# Side-chain changes in a minibinder against a DUF4087 protein

The binder covered a mixed surface on the DUF4087 domain-containing protein of the Stutzerimonas stutzeri subgroup. This surface comprised strands bearing aromatic, aliphatic and acidic side chains, a neighbouring helix, and loops with exposed backbone groups. All structures and effects described here came from structure prediction, and none was measured.

Target sequence: MLLIATPISAMSAEKRCGWLENPTPGNLWLIDADAEWIISTQGIGCADEASMDHMPKIDDKEFVRTNGYYGFSCVCLSVKTDKARSKIMKVYSGQQLLLKQCLEDPNLYNKIPTR

Starting binder sequence: MFRDLDFSEDARVLAAIVRDELEERGQDVSDYSDRFIMALLRRLLAAGAEGMEDAVVRRFRELSPEDRREVIAYIEEHFTSPEAEELLRRLRAA

Modelled complex:
């Protein structure tokens, strides 16, 4: 019996970096090299309400508006995912990056929203 | 050698007008490379960013014929999205 199942908490915490997309009210995604990860969907909300308190504060100088106050930025988040559904189930912490950090990354610069 | 002169040189005119528009919108992109500006344009077009397509068309109309050809050629070569096809249609008609 190895229960360890162990490093479950270690396996549940992942650092994922990419484009944080907030295109319209209540819709929030992280687009990284691997996937578009849903954080919140309008009308449904997020998997863990406390996660919103852990999102990084976004500096306007590094935020690109696409519609009114909505738009995108570059971040890293510490998260728990459900890979089968491409969802972020929990956000433990986050940090805004400069836009240039996503733009200079060959695995990120051309990742665009499909939603 | 054309790879060394690459997309950033070919992008110079388009990047300049996009940089001007982004700065008018309050984004400080003065130290961004042309390649970074093009990556932002791709994201803005894909997002349907408010007024961006219109702004590109408006600024394009102020370009010389040579610069207009360079912009169209760059988009034809490097953009493949439906949004880019619609932008091209508008630029060719401008």
């Amino acid at each position: 019996m190895l229960l360890i199942a162990t490093p479950i908490s270690a396996m549940s915490a992942e650092k994922r970096c990419g484009w944080l997309e907030n295109p319209t009210p209540g819709n929030l995604w992280l687009i990284d090299a691997d996937a578009e990860w849903i954080i919140s969907t309008q009308g449904i909300g997020c998997a863990d309400e406390a996660s919103m308190d852990h999102m990084p504060k976004i500096d306007d100088k590094e935020f690109v508006r696409t519609n009114g106050y909505y738009g995108f930025s570059c971040v890293c988040l510490s998260v728990k995912t459900d890979k089968a559904r491409s969802k972020i189930m929990k956000v433990y912490s986050g940090q805004q990056l400069l836009l240039k950090q996503c733009l200079e990354d060959p695995n990120l610069y051309n990742k665009i929203p499909t939603r | 050698m054309f790879r060394d002169l690459d997309f950033s040189e070919d992008a110079r005119v388009l990047a300049a007008i996009v940089r001007d528009e982004l700065e008018e919108r309050g984004q400080d992109v003065s130290d961004y490379s042309d390649r970074f500006i093009m990556a932002l344009l791709r994201r803005l077009l894909a997002a349907g960013a408010e007024g961006m397509e219109d702004a590109v068309v408006r600024r394009f109309r102020e370009l010389s014929p040579e610069d207009r050809r360079e912009v169209i050629a760059y988009i034809e070569e490097h953009f493949t999205s439906p949004e880019a096809e619609e932008l091209l249609r508008r630029l060719r008609a401008a």

A script chose the changes. Each variant was built from, and compared with, the working design, meaning the best design up to that point.

## The second helix and its flanking loops

The first variant was A47R/A49W/E50T. Binder A47, in the second helix, and A49, in the following loop, had rested against target T66, with which E50 shared a backbone hydrogen bond. Computed binding went down sharply. No reliable complex was obtained; possibly the space around T66 could not accommodate the larger side chains.

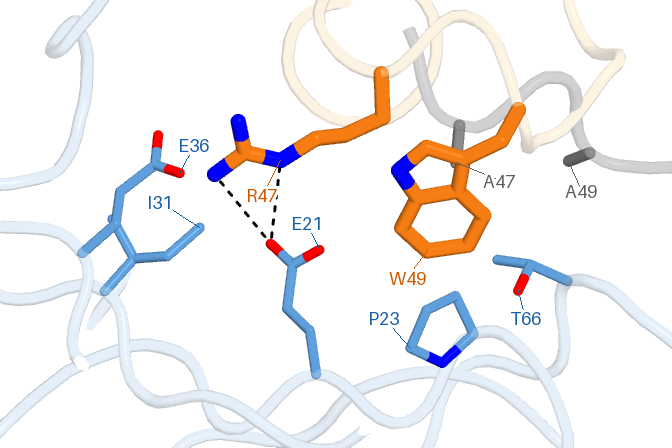
A47R and A49W near target E21 and T66, with old side chains in gray, new ones in orange and target residues in blue. Each close-up shows one of several predicted models, with close polar atoms joined by dashes; a bond that most other predictions lack is treated as absent in the text.

In Q27L/F36L/E50L, binder Q27 had hydrogen-bonded to the backbone of target F63 and touched V64, F36 had lain against target K100, L103 and E104, and E50 had paired with target T66. Predicted binding was essentially unchanged, and the variant was not kept. L27 lost the hydrogen bond, L36 retained the helix contacts, and L50 kept the backbone bond while reaching target N67. Small losses and gains may have cancelled.

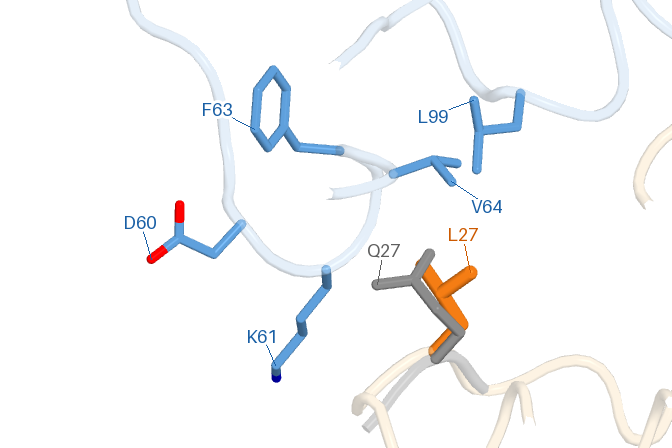
Q27L beside target K61, F63, V64 and L99.

F36Y/R43Q/E50T altered the binder's contacts with the target helix and T66, together with R43. This arginine had lain against target W19 and F72, formed a salt bridge with E21 and hydrogen-bonded to the K111 backbone. The predicted effect was strongly negative. The binder could not be placed with confidence, and loss of the charge pair was one plausible cause.

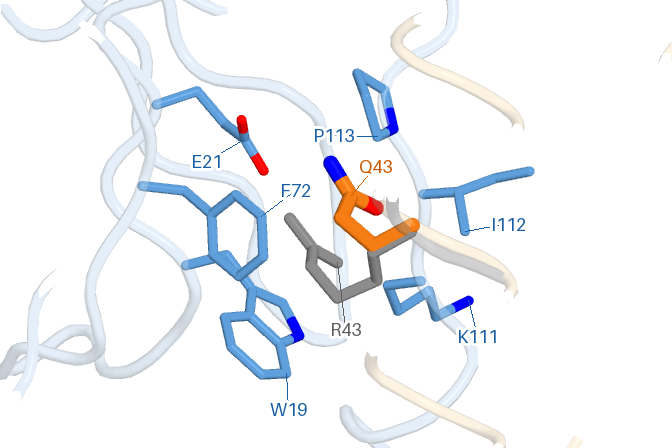
R43Q, overlaid on the earlier pose, with target W19, E21, F72 and K111.

R42A/R43N/E50T replaced the same arginine, its neighbour R42, which had grazed target I112, and E50 opposite target T66. This variant was expected to be a much weaker binder. Its position was uncertain, but a short, neutral asparagine would be unlikely to link target E21 and K111.

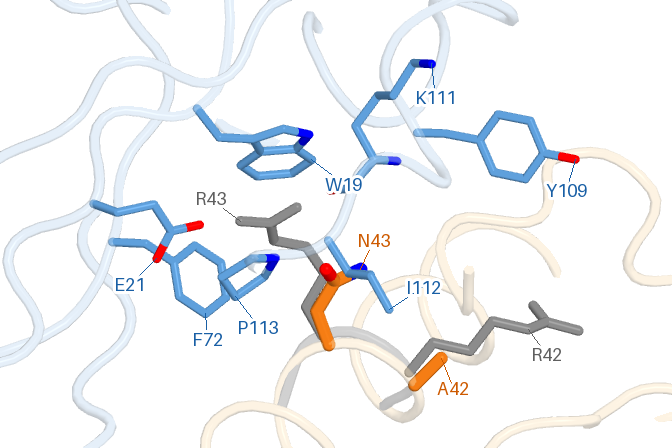
R43N and R42A, overlaid on the earlier pose, near target E21, K111 and I112.

Before D31Q/R43E/A49W, binder D31 and R43 had formed salt bridges with target K100 and E21, respectively, and A49 had touched target T66. Computed binding fell steeply, leaving no dependable pose. Both charge pairs were removed, and the new glutamate may have been repelled by E21.

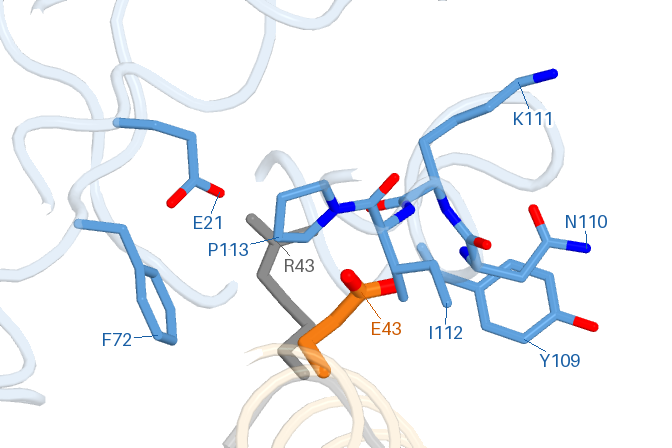
R43E, overlaid on the earlier pose, with target E21, F72 and K111.

Q27N/R43F/E50A changed residues that had hydrogen-bonded to the target backbone at F63, K111 and T66, respectively. A large negative effect was predicted, and the arrangement of the complex was unresolved. Phenylalanine might suit the aromatic residues nearby, but it could supply neither the charge nor the hydrogen bond of arginine.

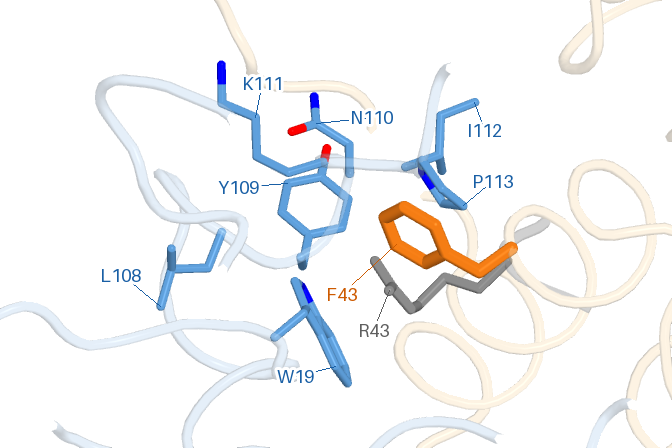
R43F, overlaid on the earlier pose, near target W19, Y109 and K111.

In Y32S/F36M/A47S, both binder aromatics had leaned on target K100 and L103, with F36 also reaching E104, while A47 had met target T66. Computed binding went down markedly. M36 and S47 kept their partners, whereas S32 made no persistent contact, suggesting that serine was too small to cover this part of the target helix.

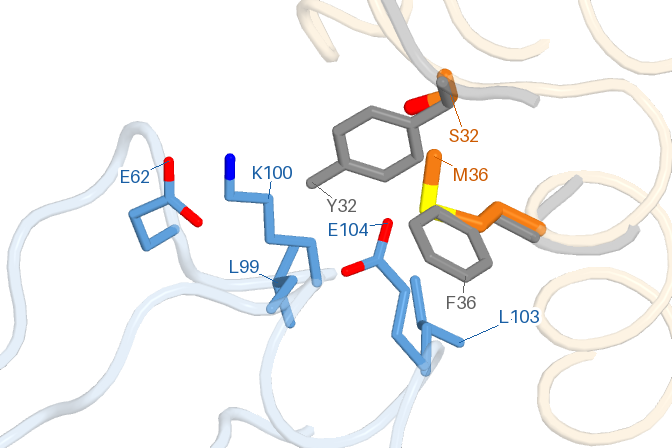
F36M and Y32S facing target K100, L103 and E104.

Q27M/R43W/A49Y replaced the binder's partners for the target F63 backbone, the site around E21, and T66. The result was expected to bind far more weakly and had no well-defined pose. Lost polar interactions and added bulk could each have contributed.

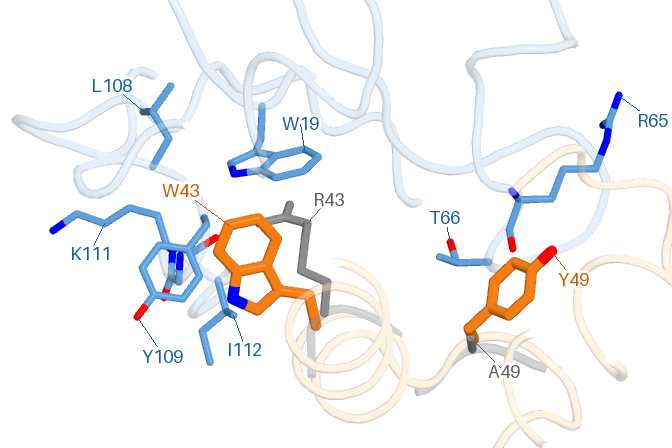
R43W and A49Y, overlaid on the earlier pose, with target W19, T66 and K111.

## Contacts along the target strands and helix

Q27S/A39Q/E53Q combined changes at binder Q27, beside target F63 and V64, at A39, which had brushed target L103 and Y109, and at E53, which had no regular partner. The predicted effect was large and negative. Yet S27 kept the F63 hydrogen bond, Q39 met Y109, and binder Y32 gained contacts with target E62 and L99. Position 27 no longer touched V64, but the contacts did not readily explain the decline.

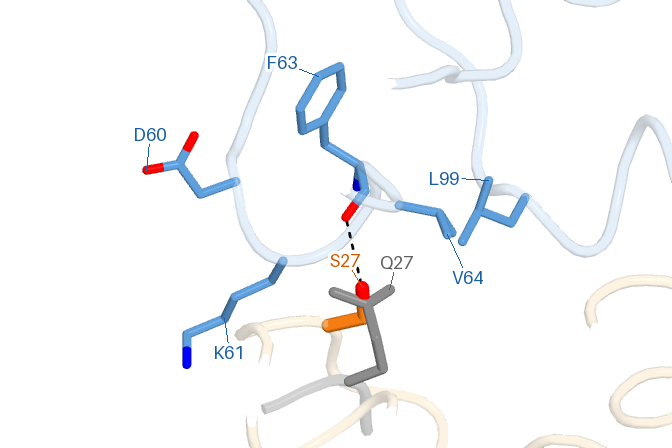
Q27S next to target K61, F63 and V64.

With D31Y/Y32V/R43W, the affected contacts were the salt bridges to target K100 and E21 and the packing of binder Y32 against the target helix. Computed binding dropped far below that of the working design. No trustworthy pose emerged, perhaps because two separate parts of the interface were disturbed together.

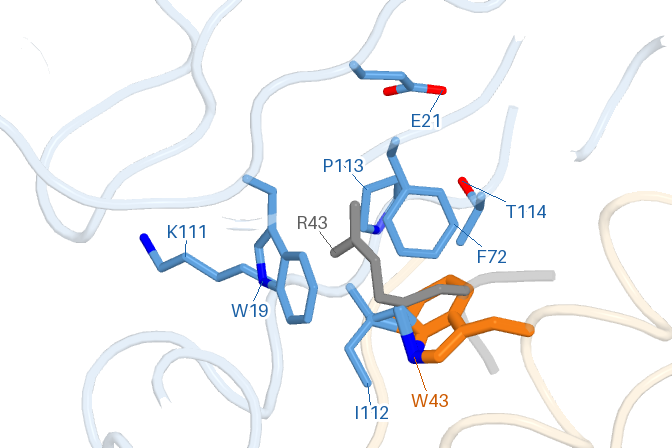
R43W among target W19, E21, F72 and I112.

R42D/R43E/A47V lay entirely in the binder's second helix, where R42 had skimmed target I112, R43 had paired with E21, and A47 had touched T66. A much weaker binder was predicted. Its contacts could not be assigned, although exchanging two positive charges for negative ones near E21 was probably unfavourable.

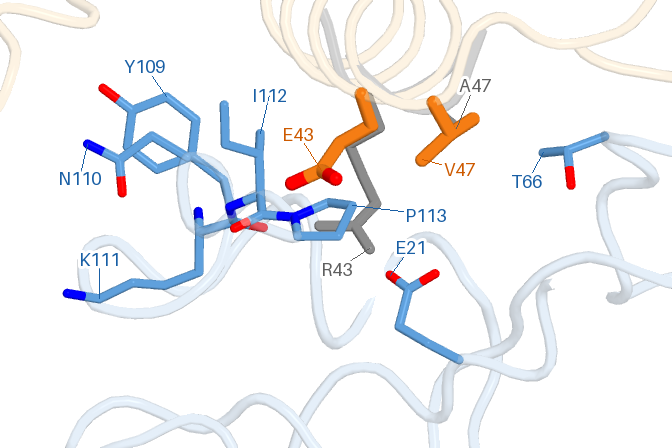
R43E and A47V, overlaid on the earlier pose, near target E21 and T66.

In Q27I/F36E/A47Q, the original residues had engaged target F63 and V64, the target helix, and T66, respectively. The predicted effect was strongly negative. I27 touched V64 without the F63 hydrogen bond, and E36 formed a salt bridge with target K100 but sat near the like charge of E104. These costs may have outweighed new hydrogen bonds from binder Q47 to target E21 and from binder E50 to the target G68 backbone.

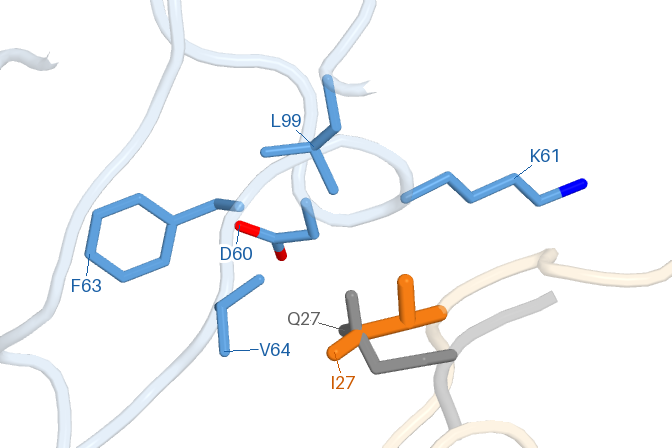
Q27I alongside target F63, V64 and L99.

Y32Q/A39S/A49K introduced polar side chains where the binder had rested on target K100 and L103, lightly touched Y109, and met T66. Computed binding declined greatly, and no pose was convincing. Poorer nonpolar packing against the target helix was a possible explanation.

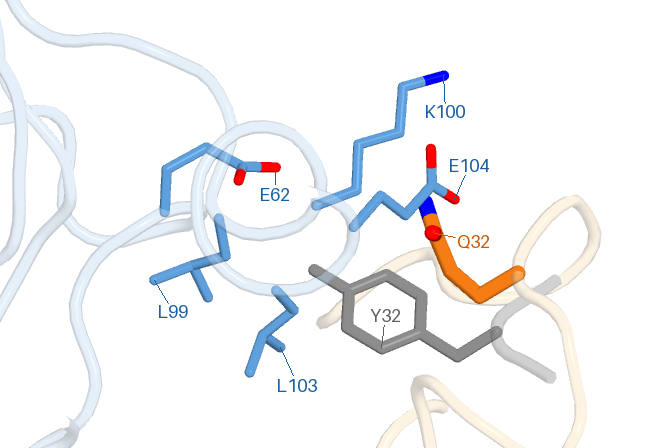
Y32Q opposite target L99, K100 and L103.

Before R35I/F36L/R43I, binder R35 had made marginal contact with target L103 and Y109, F36 had covered the target helix, and R43 had linked target E21 and K111. The variant was expected to be a far weaker binder. I35 lost contact, L36 kept its partners, and binder A47 left target T66. I43 still lay against target W19 and F72 but made neither polar interaction, suggesting that packing alone was insufficient there.

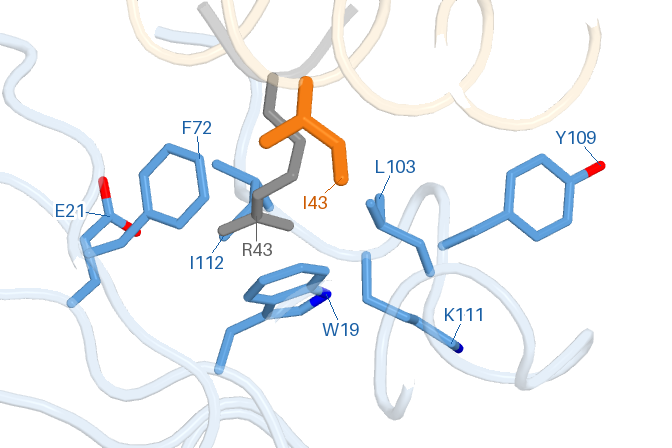
R43I with target W19, E21, F72 and K111.

D31Q/L40F/A49L changed the binder's salt-bridge partner for target K100, the leucine lying against target F72 and L103, and an alanine beside T66. Computed binding went down substantially. Without a reliable complex, crowding by the larger residues at 40 and 49 could not be distinguished from loss of the salt bridge.

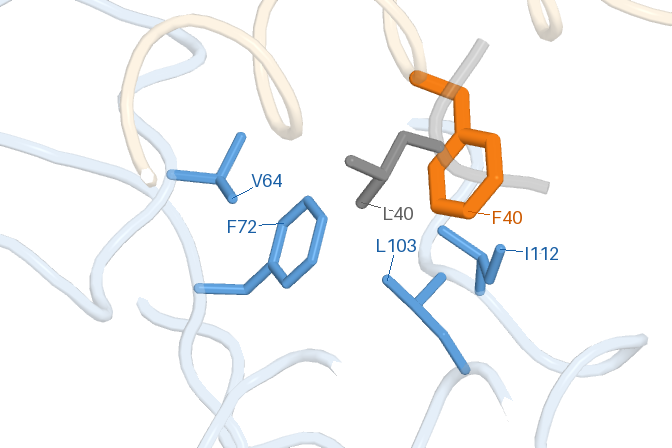
L40F near target V64, F72 and L103.

## The loop after the first helix and the adjoining face

In F2L/Q27T/E53Q, only binder Q27 had made lasting contacts, with the target F63 backbone and V64. The predicted effect was positive, and this variant became the working design. T27 kept the F63 hydrogen bond, while L2 and Q53 had no steady partners. Binder L22 now touched target V64, and binder R25 and D28 hydrogen-bonded to the target backbone at R65 and K61. The branched, polar threonine may have settled the loop against the target, although its contribution was not isolated.

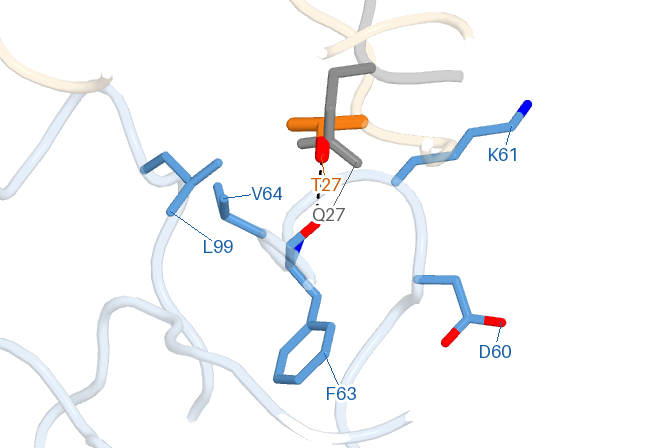
Q27T beside target K61, F63 and V64.

G26N/Y32L/R43K was made on that background. Binder G26 had grazed target D60 and K61, and Y32 had contacted target L99, K100 and L103, with a hydrogen bond to the K100 backbone. R43 had engaged target W19, E21, F72, K111 and I112. Computed binding went up, and all three changes were carried forward.

N26 lay against target K61 and hydrogen-bonded to it, L32 still covered K100 and L103, and K43 preserved the aromatic contacts, salt bridge and K111 hydrogen bond. Binder L22 and F36 lost touch with target V64 and K100, respectively, and binder D28 approached the like charge of target E62. The gain plausibly came from N26, with the other changes preserving the main interactions, but they were only tested together.

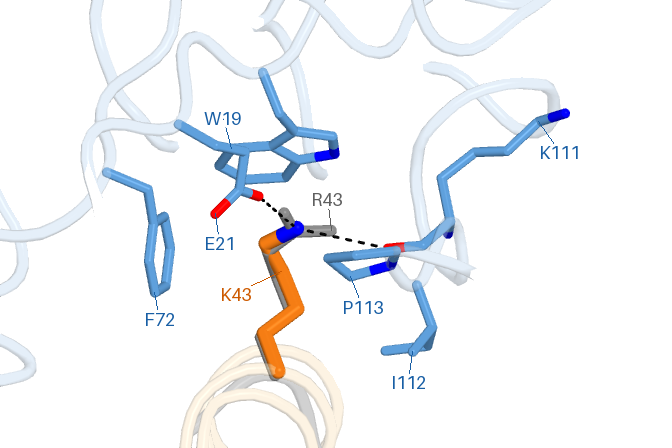
R43K among target W19, E21, F72 and K111.

In D28W/A49N/E50T, binder D28 had rested on target K61 and paired with its backbone, close to E62, while A49 and E50 had met target T66. The predicted effect was negative and large, with no credible pose. Any relief of charge repulsion was apparently outweighed, perhaps by distortion of the loops that paired with the target backbone.

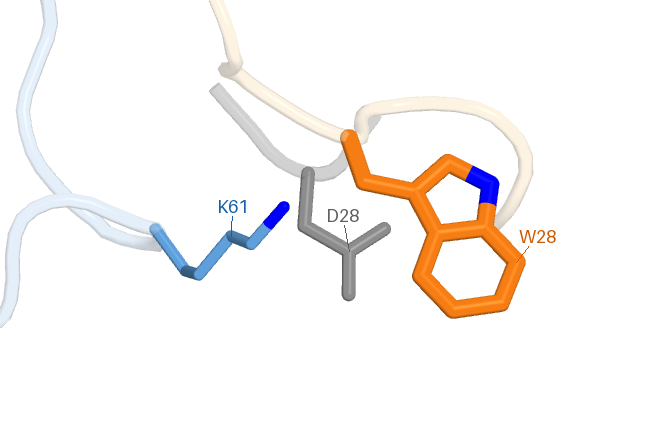
D28W, overlaid on the earlier pose, beside target K61.

L32W/R35I/L40N replaced binder L32, against target K100 and L103; R35, which had touched target Y109 and hydrogen-bonded to it through its own backbone; and L40, against target F72 and L103. Computed binding fell sharply. The binder's placement was uncertain, but asparagine probably suited the nonpolar patch poorly, and tryptophan may have crowded the target helix.

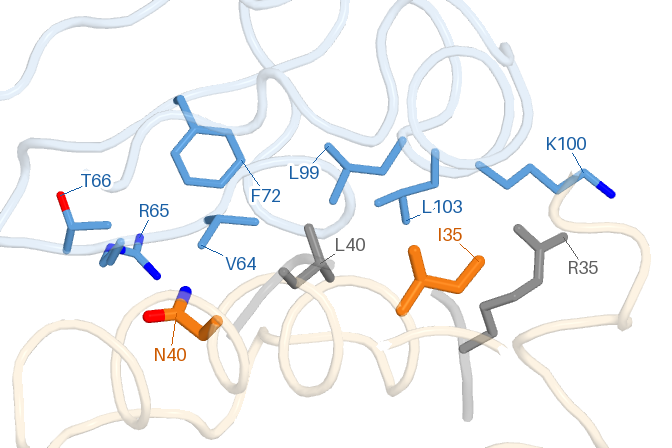
L40N and R35I with target V64, F72 and L103.

## The interface as a whole

The best design carried F2L/G26N/Q27T/Y32L/R43K/E53Q and was expected to be a much stronger binder than the starting design.

Final binder sequence: MLRDLDFSEDARVLAAIVRDELEERNTDVSDLSDRFIMALLRKLLAAGAEGMQDAVVRRFRELSPEDRREVIAYIEEHFTSPEAEELLRRLRAA

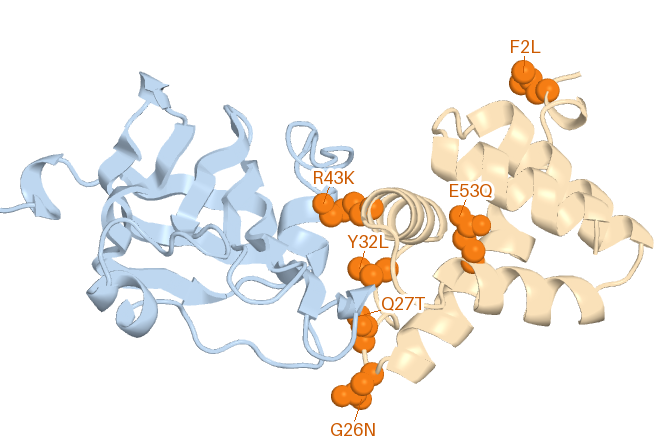
The final complex, with the target in pale blue, the binder in pale orange and side chains that differ from the start as orange spheres.

The predictions favoured a long, positively charged side chain at binder position 43, able to lie against target W19 and F72 while reaching E21 and the K111 backbone. Arginine and lysine both did so. Every variant with a neutral or acidic residue there had much lower computed binding, although each also carried other changes.

Against the target helix around L103, the predictions favoured substantial nonpolar side chains, represented by binder L32, F36 and L40. Leucine appeared tolerable at 36, whereas serine or glutamine at 32, glutamate at 36, and phenylalanine or asparagine at 40 occurred only in variants predicted to be weaker.

Along target K61 to T66, the preferred design made hydrogen bonds through binder R25, N26, T27, D28 and E50, with compact polar side chains at 26 and 27. The bonds at 28 and 50 used backbone atoms, so loop shape probably mattered there. Alanine remained at binder 39, facing target Y109, and at 47 and 49, facing T66. Overall, the predictions favoured keeping these close contacts small, preserving the backbone pairing and nonpolar packing, and avoiding acidic side chains opposite target E21 and E104.